# Designing a nanobody against the toxin RelE

This site on RelE, an addiction module toxin from an unclassified Candidatus Peregrinibacteria, poses a mixed chemical problem. A strand exposes backbone groups that can form hydrogen bonds, while the neighboring helices set hydrophobic side chains among charges of both signs. A binder has to cover the nonpolar surface without leaving buried polar groups unpaired.

The target sequence is: MMQILITRYFLQQAKKLKRKFPHLKEDLIKNLESFVPGNEIHIKKSIFKIRIKSQDLNKGKSGGLRSYVYLYQQKNLIIPICIYFKSEQESITEKVLDFHSKKTLEEIITKIAG

The starting nanobody is: QVQLQESGGGLVMTGGSLRLSCAVSGRTSSVRDMAWFRQAPGKEREFVSGMILNFDLTYSADSVKDRFTISRDKTKNTVYLQMNSLKPEDTAVYYCAAIVGELGLYTKPASAYNYWGQGTQVTVSS

The predicted pose of the binder on its target:
């Protein structure tokens, strides 16, 4: 069974979207539960770009929410790195993704090891 | 250390309602996830409802999601399971469980949970 690890770093990002997307947390979990690596956009190493189907958007709005996730296949674990609303930007830069990835992994290593 | 104590179980008629409570004591600030499980005679313990405390996310097994609601009272360090529209198949011992740690974990397997209460019997009669 695939498990989902929610970091404080990711939670802070998600909270900024809560007003516009009150069902964000439910939608995120539903989309991650159905995650299949071969069906998603592979970015680099173990990082994938996921389209989040939002019940808070009209069907005619294709902009949707996007999330980048780290996949730890050996532990059946998915770790969301960041989340954003596509209609304002198509994707984030590699530098911004690397920053989010670093902050996410630092939190995990520090807190799981401790 | 964390200790969990369930209460609120009992006998109820089909279609009735019952609210279970799980009092959390000890190092309560270290608890990140809470869940309710249940076990009927001769069956494996199964996931009922869970909550990621620092994410305010609740989730439930498909068989109960329209009838059972997990919630908490932060001021009392208590987690609840509101059970409505009860059926005889809901008859089981209900257990409160917790995960202690630093990060929130969305998970359903019982093996992921560190701490367990003693259980409280719920019996739904025809």
């Amino acid at each position: 069974m695939m498990q989902i690890l929610i970091t404080r770093y990711f939670l802070q990002q998600a909270k900024k979207l809560k007003r516009k997307f009150p069902h964000l947390k439910e939608d995120l979990i539903k989309n991650l539960e159905s995650f299949v690596p071969g069906n998603e956009i592979h970015i680099k190493k173990s990082i994938f770009k996921i389209r989040i189907k939002s019940q808070d958007l009209n069907k005619g709005k294709s902009g949707g929410l996007r999330s980048y996730v780290y996949l730890y296949q050996q532990k059946n674990l998915i770790i969301p790195i960041c989340i954003y609303f596509k209609s304002e930007q198509e994707s984030i830069t590699e530098k911004v993704l690397d920053f989010h990835s670093k902050k996410t992994l630092e939190e995990i290593i520090t807190k799981i090891a401790g | 250390q964390v200790q969990l104590q369930e209460s609120g179980g009992g006998l109820v008629m089909t279609g009735g309602s019952l609210r279970l409570s799980c009092a959390v004591s000890g190092r309560t600030s270290s608890v990140r996830d809470m869940a309710w499980f249940r076990q009927a005679p001769g069956k494996e313990r199964e996931f009922v409802s869970g909550m990621i405390l620092n994410f305010d996310l609740t989730y439930s097994a498909d068989s109960v999601k329209d009838r059972f609601t997990i919630s908490r009272d932060k001021t009392k360090n208590t987690v609840y399971l509101q059970m409505n529209s009860l059926k005889p198949e809901d008859t089981a011992v209900y257990y409160c469980a917790a995960i202690v740690g630093e990060l929130g974990l969305y998970t359903k397997p019982a093996s992921a949970y560190n701490y367990w209460g003693q259980g409280t019997q719920v019996t739904v009669s025809s």

All structures and binding effects described here come from computation, and none has been measured. Numbering runs sequentially along each chain and follows no antibody scheme. Residues belong to the binder unless marked as the target's.

In the starting model, the binder's CDR3 loop pairs its backbone with the target strand at Ile4 and Ile6, while CDR2 lies against the target's helical residues Leu11, Lys25 and Ile29. Each mutant is made from, and compared with, the current lead, meaning the best design up to that point.

## Tyrosine 106 to phenylalanine, threonine 107 to serine

In CDR3, Tyr106 lies against the target's Ile4, Ile29 and Glu33 and hydrogen-bonds to that glutamate, while Thr107 touches and hydrogen-bonds to the target's Gln3. What comes of trimming both?

The modelled interface deteriorates sharply, and the nanobody can no longer be placed reliably. One edit removes a hydroxyl and the other a methyl group, but this mutant cannot separate their effects.

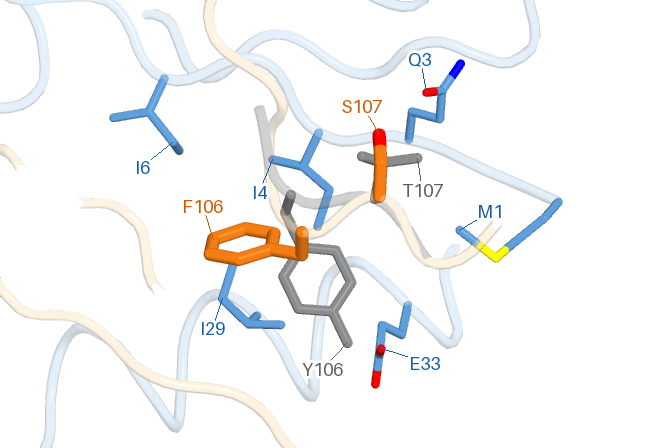
Tyrosine 106 to phenylalanine and threonine 107 to serine are overlaid on the earlier pose, with old side chains gray, new ones orange and target residues, including Gln3, Ile4 and Glu33, blue. In every panel, a dashed line is a polar contact in that particular model; the discussion ignores those that don't recur across predictions.

## Isoleucine 52 to leucine

Ile52, in CDR2, has no stable contact with the target. Does moving its branch point matter?

The calculation disfavors the mutant and leaves its position uncertain. No lost contact explains this, though an effect on the loop's shape is possible.

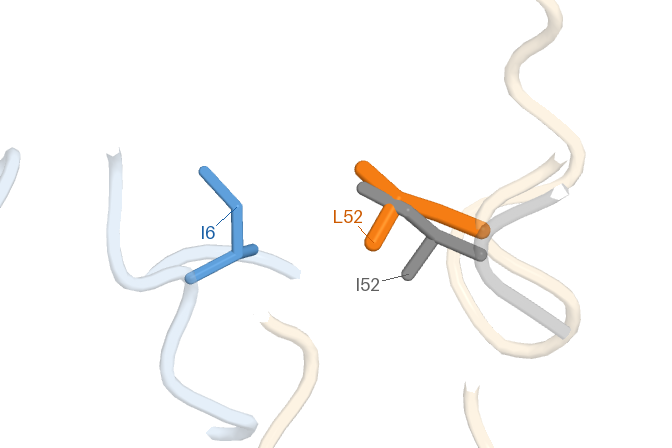
Isoleucine 52 to leucine is shown with the target's Ile6.

## Tyrosine 106 to phenylalanine

What if Tyr106 alone changes, keeping the ring that meets the target's Ile4 and Ile29 but losing its hydroxyl?

The mutant is strongly disfavored, with no dependable binding geometry. This suggests that the hydroxyl's hydrogen bond to the target's Glu33 helps anchor CDR3, since a carboxylate beside a bare ring lacks a good partner.

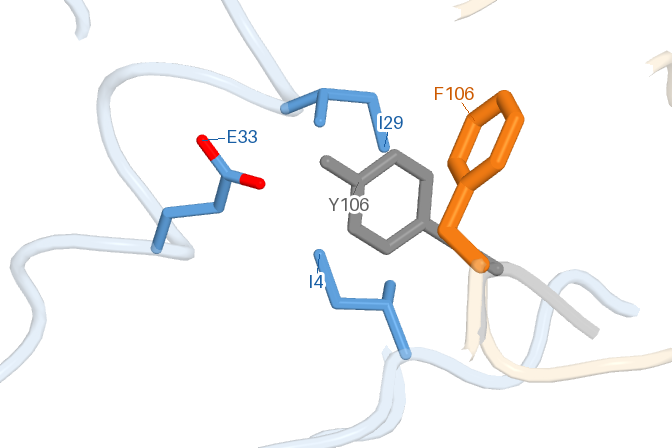
Tyrosine 106 to phenylalanine is overlaid on the earlier pose beside the target's Ile4, Ile29 and Glu33.

## Threonine 107 to serine

Serine keeps a hydroxyl that could bond to the target's Gln3. Can it stand in for Thr107?

Here too the modelled interface deteriorates greatly, and the placement becomes unreliable. Threonine's methyl group may add packing, and its branching may favor an extended backbone. Each edit of the first mutant is thus damaging by itself.

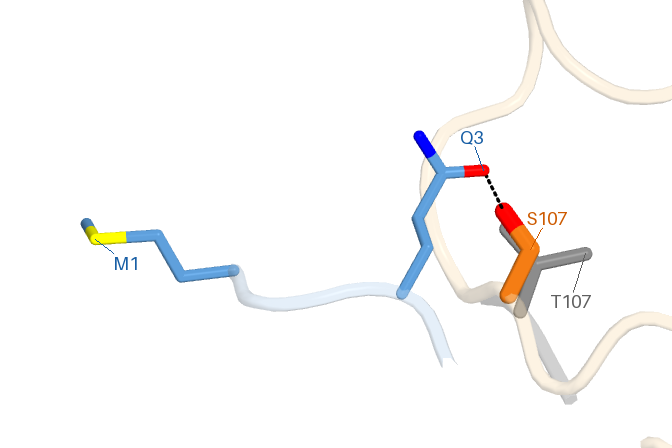
Threonine 107 to serine is shown with the target's Met1 and Gln3.

## Phenylalanine 55 to tyrosine, tyrosine 106 to asparagine

Phe55, in CDR2, sits among the target's Ile6, Leu11 and Lys25, with a backbone hydrogen bond to that lysine. How does the design respond if this ring gains a hydroxyl while Tyr106, the partner of the target's Glu33, becomes a small amide?

The calculation strongly disfavors the pair and settles on no clear arrangement. Asparagine is probably too short to replace tyrosine, although the edit at 55 may also contribute.

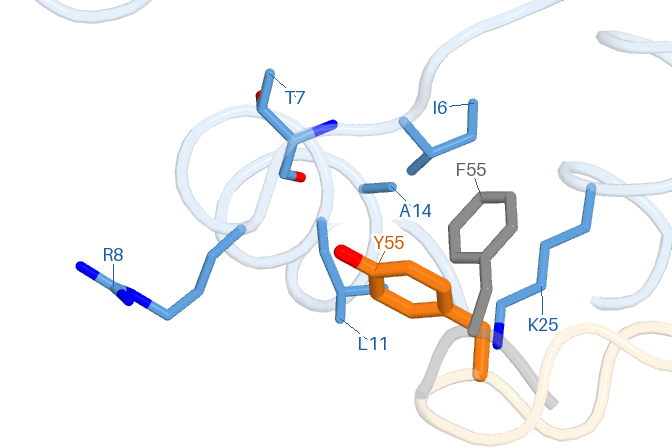
Phenylalanine 55 to tyrosine is overlaid on the earlier pose near the target's Ile6, Leu11 and Lys25.

## Tyrosine 106 to threonine

Tyr106 spans the space from the target's Ile4 to its Glu33. Would a hydroxyl on a short side chain serve?

The modelled interface deteriorates severely, leaving the nanobody's position in doubt. The likely requirement is a hydroxyl held at the right distance, with a ring to fill the space along the way. The starting design remains the current lead.

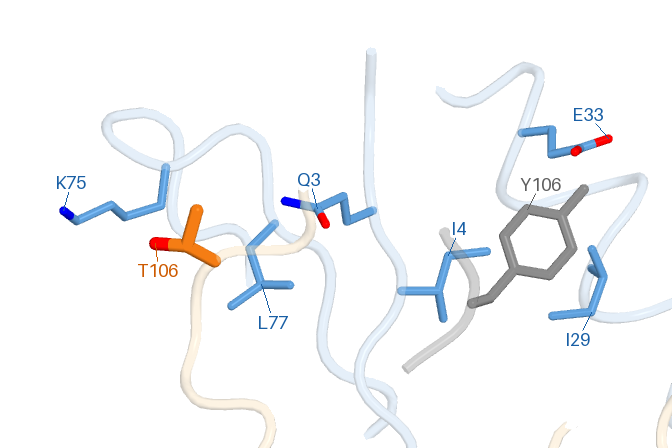
Tyrosine 106 to threonine is overlaid on the earlier pose near the target's Ile4, Ile29 and Glu33.

## Proline 109 to aspartate

Pro109, in CDR3, makes no lasting contact with the target. What does an acidic residue do here?

The modelled interface improves, and this mutant becomes the current lead. Asp109 has no stable target contact either, so the contacts do not explain the gain. Removing proline's backbone constraint may let the loop settle more comfortably.

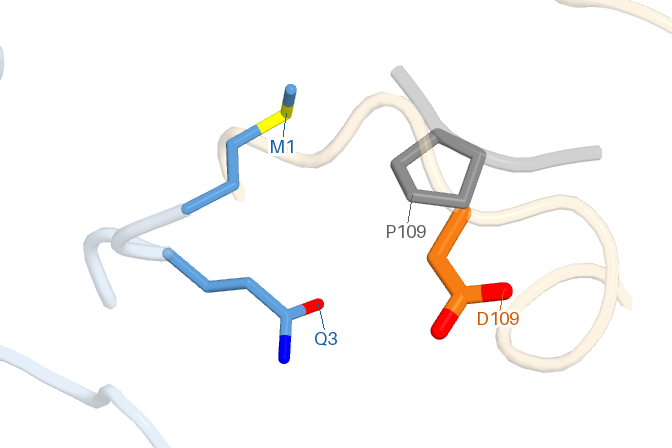
Proline 109 to aspartate is shown with the target's Met1 and Gln3.

## Leucine 103 to methionine

In the current lead, Leu103 of CDR3 touches the target's Leu5 and Thr7, along with its helical Glu107 and Lys111. How does a longer, unbranched side chain fare?

It is favored by the calculation and carried forward. Met103 keeps those neighbors and also reaches the target's Ile108, so its flexibility probably helps it fit between strand and helix.

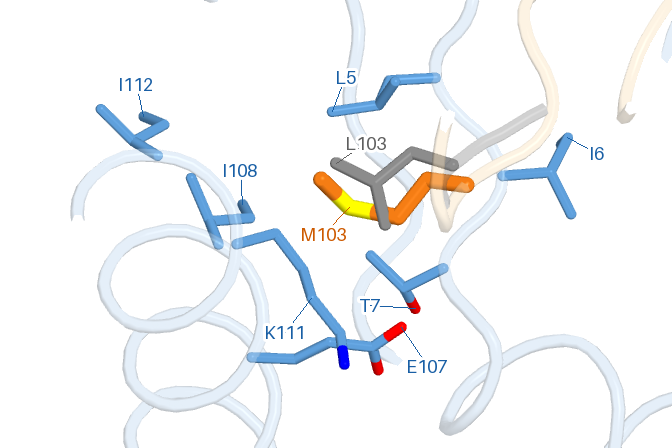
Leucine 103 to methionine is shown with the target's Leu5, Thr7, Glu107, Ile108 and Lys111.

## Glutamate 102 to aspartate, methionine 103 to tryptophan

Glu102 forms a salt bridge with the target's Lys111, next to where Met103 meets the target's Leu5 and Ile108. What follows from a shorter acid and a bulkier hydrophobe?

The modelled interface is about as good as before, and the current lead stays. Asp102 trades the salt bridge for a backbone hydrogen bond to the target's Arg8. Trp103 retains the target's Leu5, Thr7 and Lys111 but loses its Glu107 and Ile108, and Lys108 of the binder leaves the target's Met1. Gains and losses may cancel.

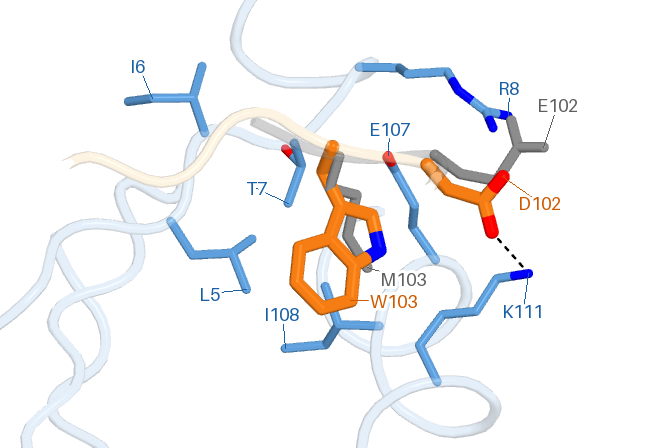
Methionine 103 to tryptophan and glutamate 102 to aspartate are shown with the target's Leu5, Arg8 and Lys111.

## Tyrosine 106 to histidine, alanine 112 to phenylalanine

Tyr106 bonds to the target's Glu33, while Ala112, also in CDR3, only grazes the target's Gln3. What happens with a smaller polar ring at 106 and a new ring at 112?

The mutant is heavily disfavored and yields no trustworthy complex. Histidine can donate a hydrogen bond but has less reach than tyrosine. That fits the other results at 106, though Phe112 may share the blame.

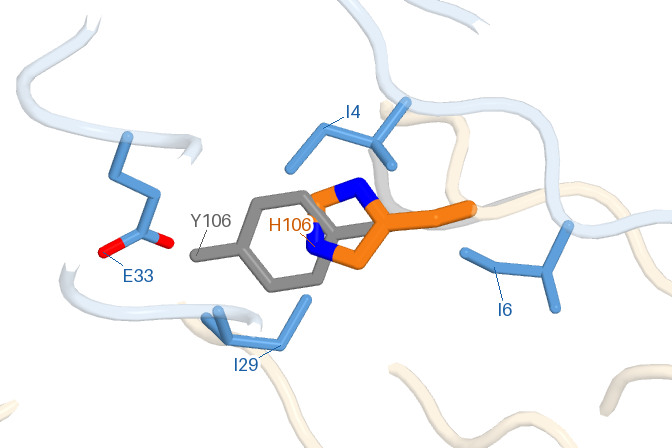
Tyrosine 106 to histidine is shown with the target's Ile4, Ile29 and Glu33.

## Asparagine 54 to serine, glycine 101 to serine, methionine 103 to leucine

Asn54 in CDR2 brushes the target's Leu11, Gly101 in CDR3 has no regular partner, and Met103 reaches the target's Ile108. How do two serines combine with a return to leucine?

The modelled interface deteriorates markedly, and the binding geometry is unresolved. Leucine undoes an earlier gain, but previous leads docked with it, so the serines probably contribute. Position 101, for example, may need glycine's backbone freedom.

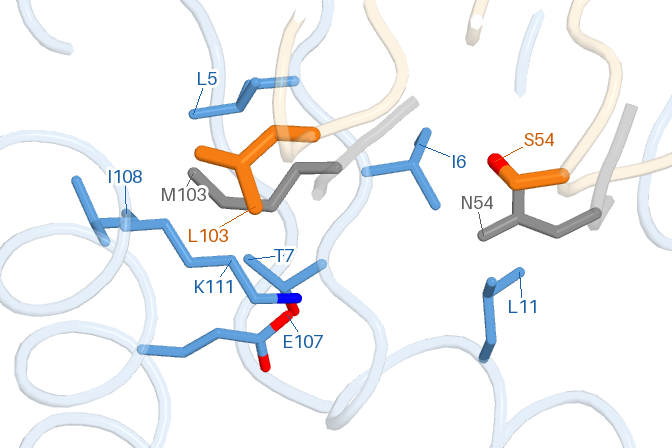
Methionine 103 to leucine and asparagine 54 to serine are shown with the target's Leu5, Leu11 and Ile108.

## Asparagine 54 to glutamate, glycine 104 to valine

Asn54 makes only glancing contact with the target's Leu11, and Gly104 pairs its backbone with the target's Ile6. What do an added charge and a branched side chain bring?

The calculation favors this mutant, which becomes the current lead. Glu54 forms a salt bridge with the target's Arg8, and Val104 keeps the backbone pairing while also resting against the target's Ile6. Glu102 gains a backbone hydrogen bond to the same arginine, although Phe55 loses its hydrogen bond to the target's Lys25 and Leu57 loses contact with that lysine. Charge pairing and valine's preference for strands could both help, and neither edit is tested alone.

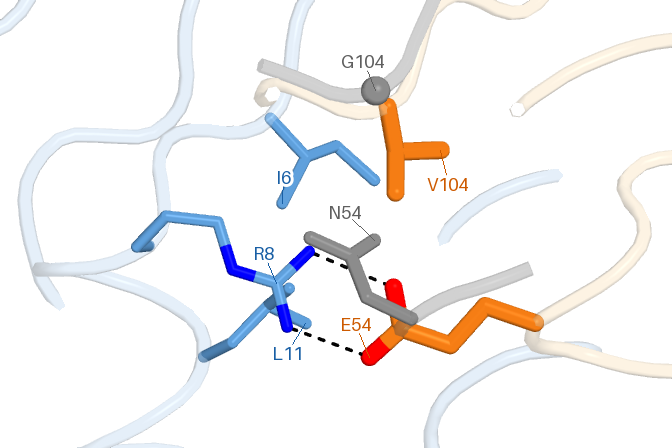
Glycine 104 to valine and asparagine 54 to glutamate are shown with the target's Ile6, Arg8 and Leu11.

## Isoleucine 52 to leucine, leucine 105 to phenylalanine, aspartate 109 to isoleucine

Ile52 now touches the target's Ile29, Leu105 in CDR3 rests on the target's Leu5, and Asp109 skims the target's Gln3. How do these hydrophobic replacements fare together?

The modelled interface improves, and all three are carried forward. Phe105 spreads across the target's Gln3, Ile4, Leu5 and Leu77, Ile109 settles against that glutamine, and Leu52 keeps the target's Ile29. Packing against the target's Ile6 passes from Val104 to Met103. Broader coverage of the strand surface is a plausible cause. Leucine at 52, disfavored alone earlier, may be helpful or merely tolerated in this setting.

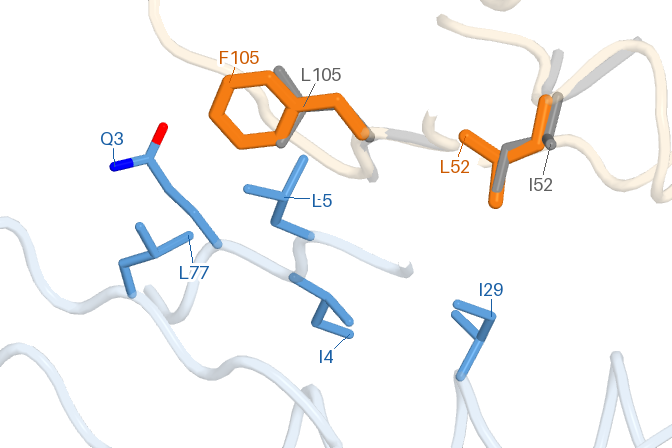
Leucine 105 to phenylalanine and isoleucine 52 to leucine are shown with the target's Gln3, Leu5, Ile29 and Leu77.

## Phenylalanine 55 to tryptophan, lysine 108 to phenylalanine

Phe55 now nestles among the target's Ile6, Leu11, Lys25 and Ile29, and Lys108 in CDR3 leans on the target's Met1. What does more aromatic bulk do?

The mutant is strongly disfavored, and the nanobody shifts on the target. Trp55 keeps only the target's Leu11 and Lys25, while Phe108 still meets its Met1. Leu52 loses the target's Ile29, and Glu54 and Glu102 lose their bonds to its Arg8. Tryptophan may be too large and push CDR2 aside, but a role for Phe108 cannot be excluded.

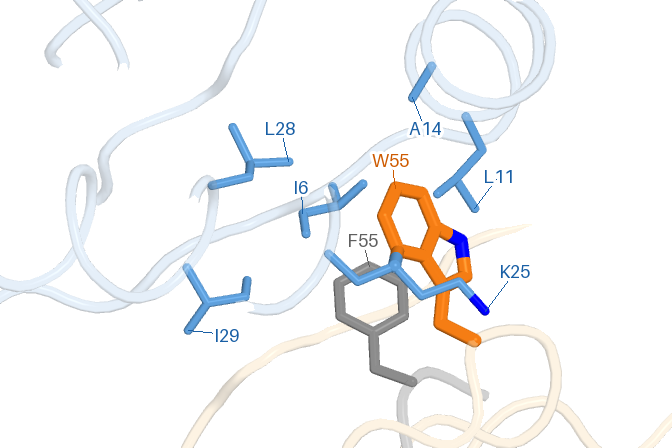
Phenylalanine 55 to tryptophan is shown with the target's Ile6, Leu11, Lys25 and Ile29.

## Phenylalanine 55 to tyrosine, phenylalanine 105 to isoleucine

Phe55 occupies a largely nonpolar patch that includes the target's Ile29, and Phe105 covers the target's Gln3 through Leu5 and Leu77. What if the first gains a hydroxyl and the second loses its ring?

A large deterioration of the modelled interface follows. Ile105 only brushes the target's Gln3 and Ile4, and both Tyr55 and Leu52 lose its Ile29. Glu102 loses its hydrogen bond to the target's Arg8, and Met103 leaves the target's Ile6. Poorer packing at either edited site could outweigh a new salt bridge between Lys108 and the target's Glu33.

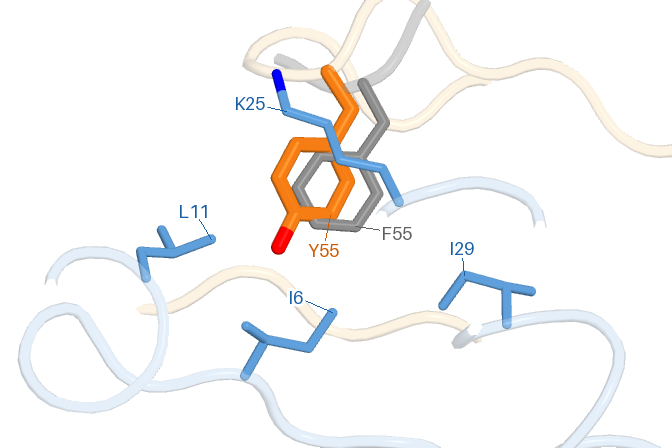
Phenylalanine 55 to tyrosine is shown with the target's Ile6, Leu11, Lys25 and Ile29.

## Leucine 52 to tyrosine

Leu52 lies against the target's Ile29. How does a large ring with a polar tip behave there?

The calculation disfavors it by a wide margin and cannot place the nanobody with confidence. Given the earlier sensitivity even to a shifted branch point, this position probably has strict demands on shape.

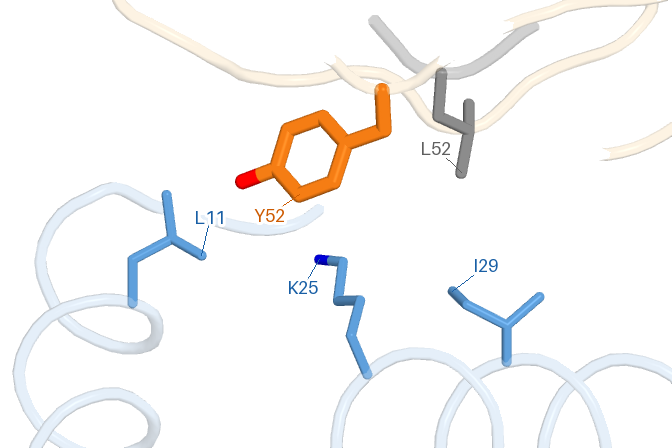
Leucine 52 to tyrosine is shown with the target's Leu11, Lys25 and Ile29.

## Phenylalanine 55 to leucine

Phe55 contacts the target's Ile6, Leu11, Lys25 and Ile29. Does this side chain need to be aromatic?

The modelled interface holds roughly level, and the current lead keeps phenylalanine. Leu55 touches only the target's Lys25 and restores the backbone hydrogen bond to it. Leu57 returns to that lysine and Val104 to the target's Ile6, so these neighbors may compensate for the smaller side chain.

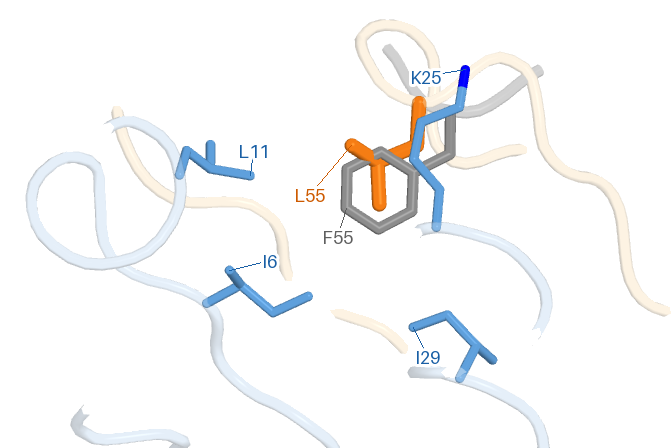
Phenylalanine 55 to leucine is shown with the target's Ile6, Leu11, Lys25 and Ile29.

## Glutamate 102 to aspartate

Glu102 lies against the target's Arg8 and Lys111, with a backbone hydrogen bond to the first and a salt bridge to the second. Does the acid's length matter?

The calculation shows little preference, so glutamate stays. Asp102 preserves these interactions, which probably explains the tie, although it sits near the like charge of the target's Glu107.

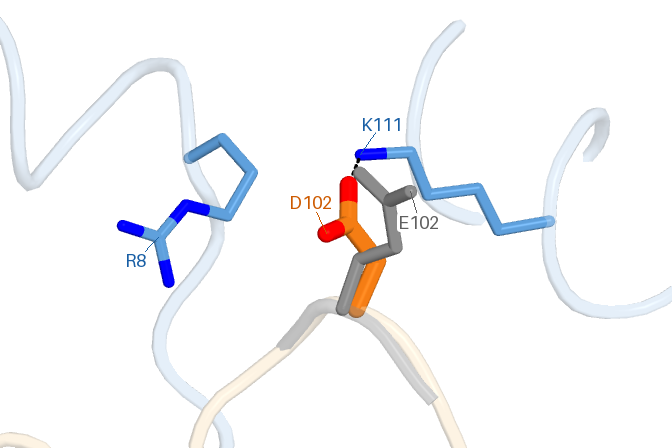
Glutamate 102 to aspartate is shown with the target's Arg8 and Lys111.

## The resulting design and what RelE asks of a binder

The best design overall carries isoleucine 52 to leucine, asparagine 54 to glutamate, leucine 103 to methionine, glycine 104 to valine, leucine 105 to phenylalanine and proline 109 to isoleucine, the last by way of aspartate. Its interface is confidently modelled, and the calculation favors it far above the start.

Its sequence is: QVQLQESGGGLVMTGGSLRLSCAVSGRTSSVRDMAWFRQAPGKEREFVSGMLLEFDLTYSADSVKDRFTISRDKTKNTVYLQMNSLKPEDTAVYYCAAIVGEMVFYTKIASAYNYWGQGTQVTVSS

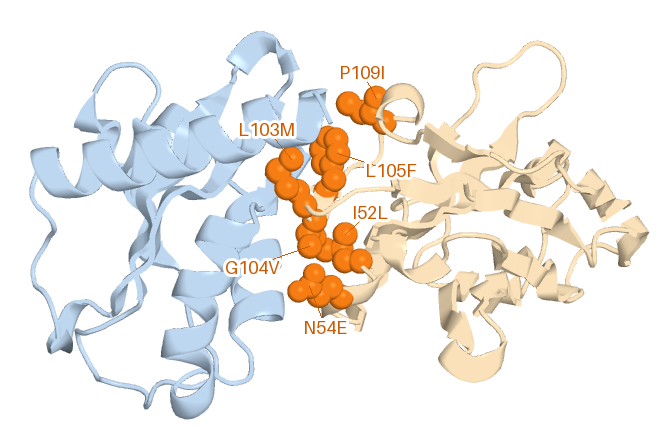
The whole final complex is shown with the target pale blue, the binder pale orange and the side chains that differ from the start as orange spheres.

The predictions favor a CDR3 that pairs its backbone, at 104 and 106, with the target's Ile6 and Ile4. Tyrosine at 106, bonded to the target's Glu33, and threonine at 107, against its Gln3, are worth preserving, since even conservative replacements are strongly disfavored. Around them, the calculation prefers hydrophobic coverage: flexible methionine at 103 and, as parts of combined edits, valine at 104, phenylalanine at 105 and isoleucine in place of proline at 109.

The favored design also sets acids at 54 and 102 against the target's Arg8 and Lys111, with either acid serving at 102. In CDR2, the predictions support an aliphatic residue at 52 and phenylalanine or leucine at 55. They argue against tyrosine at 52 and, less certainly because other edits accompany them, against tyrosine or tryptophan at 55 and isoleucine at 105.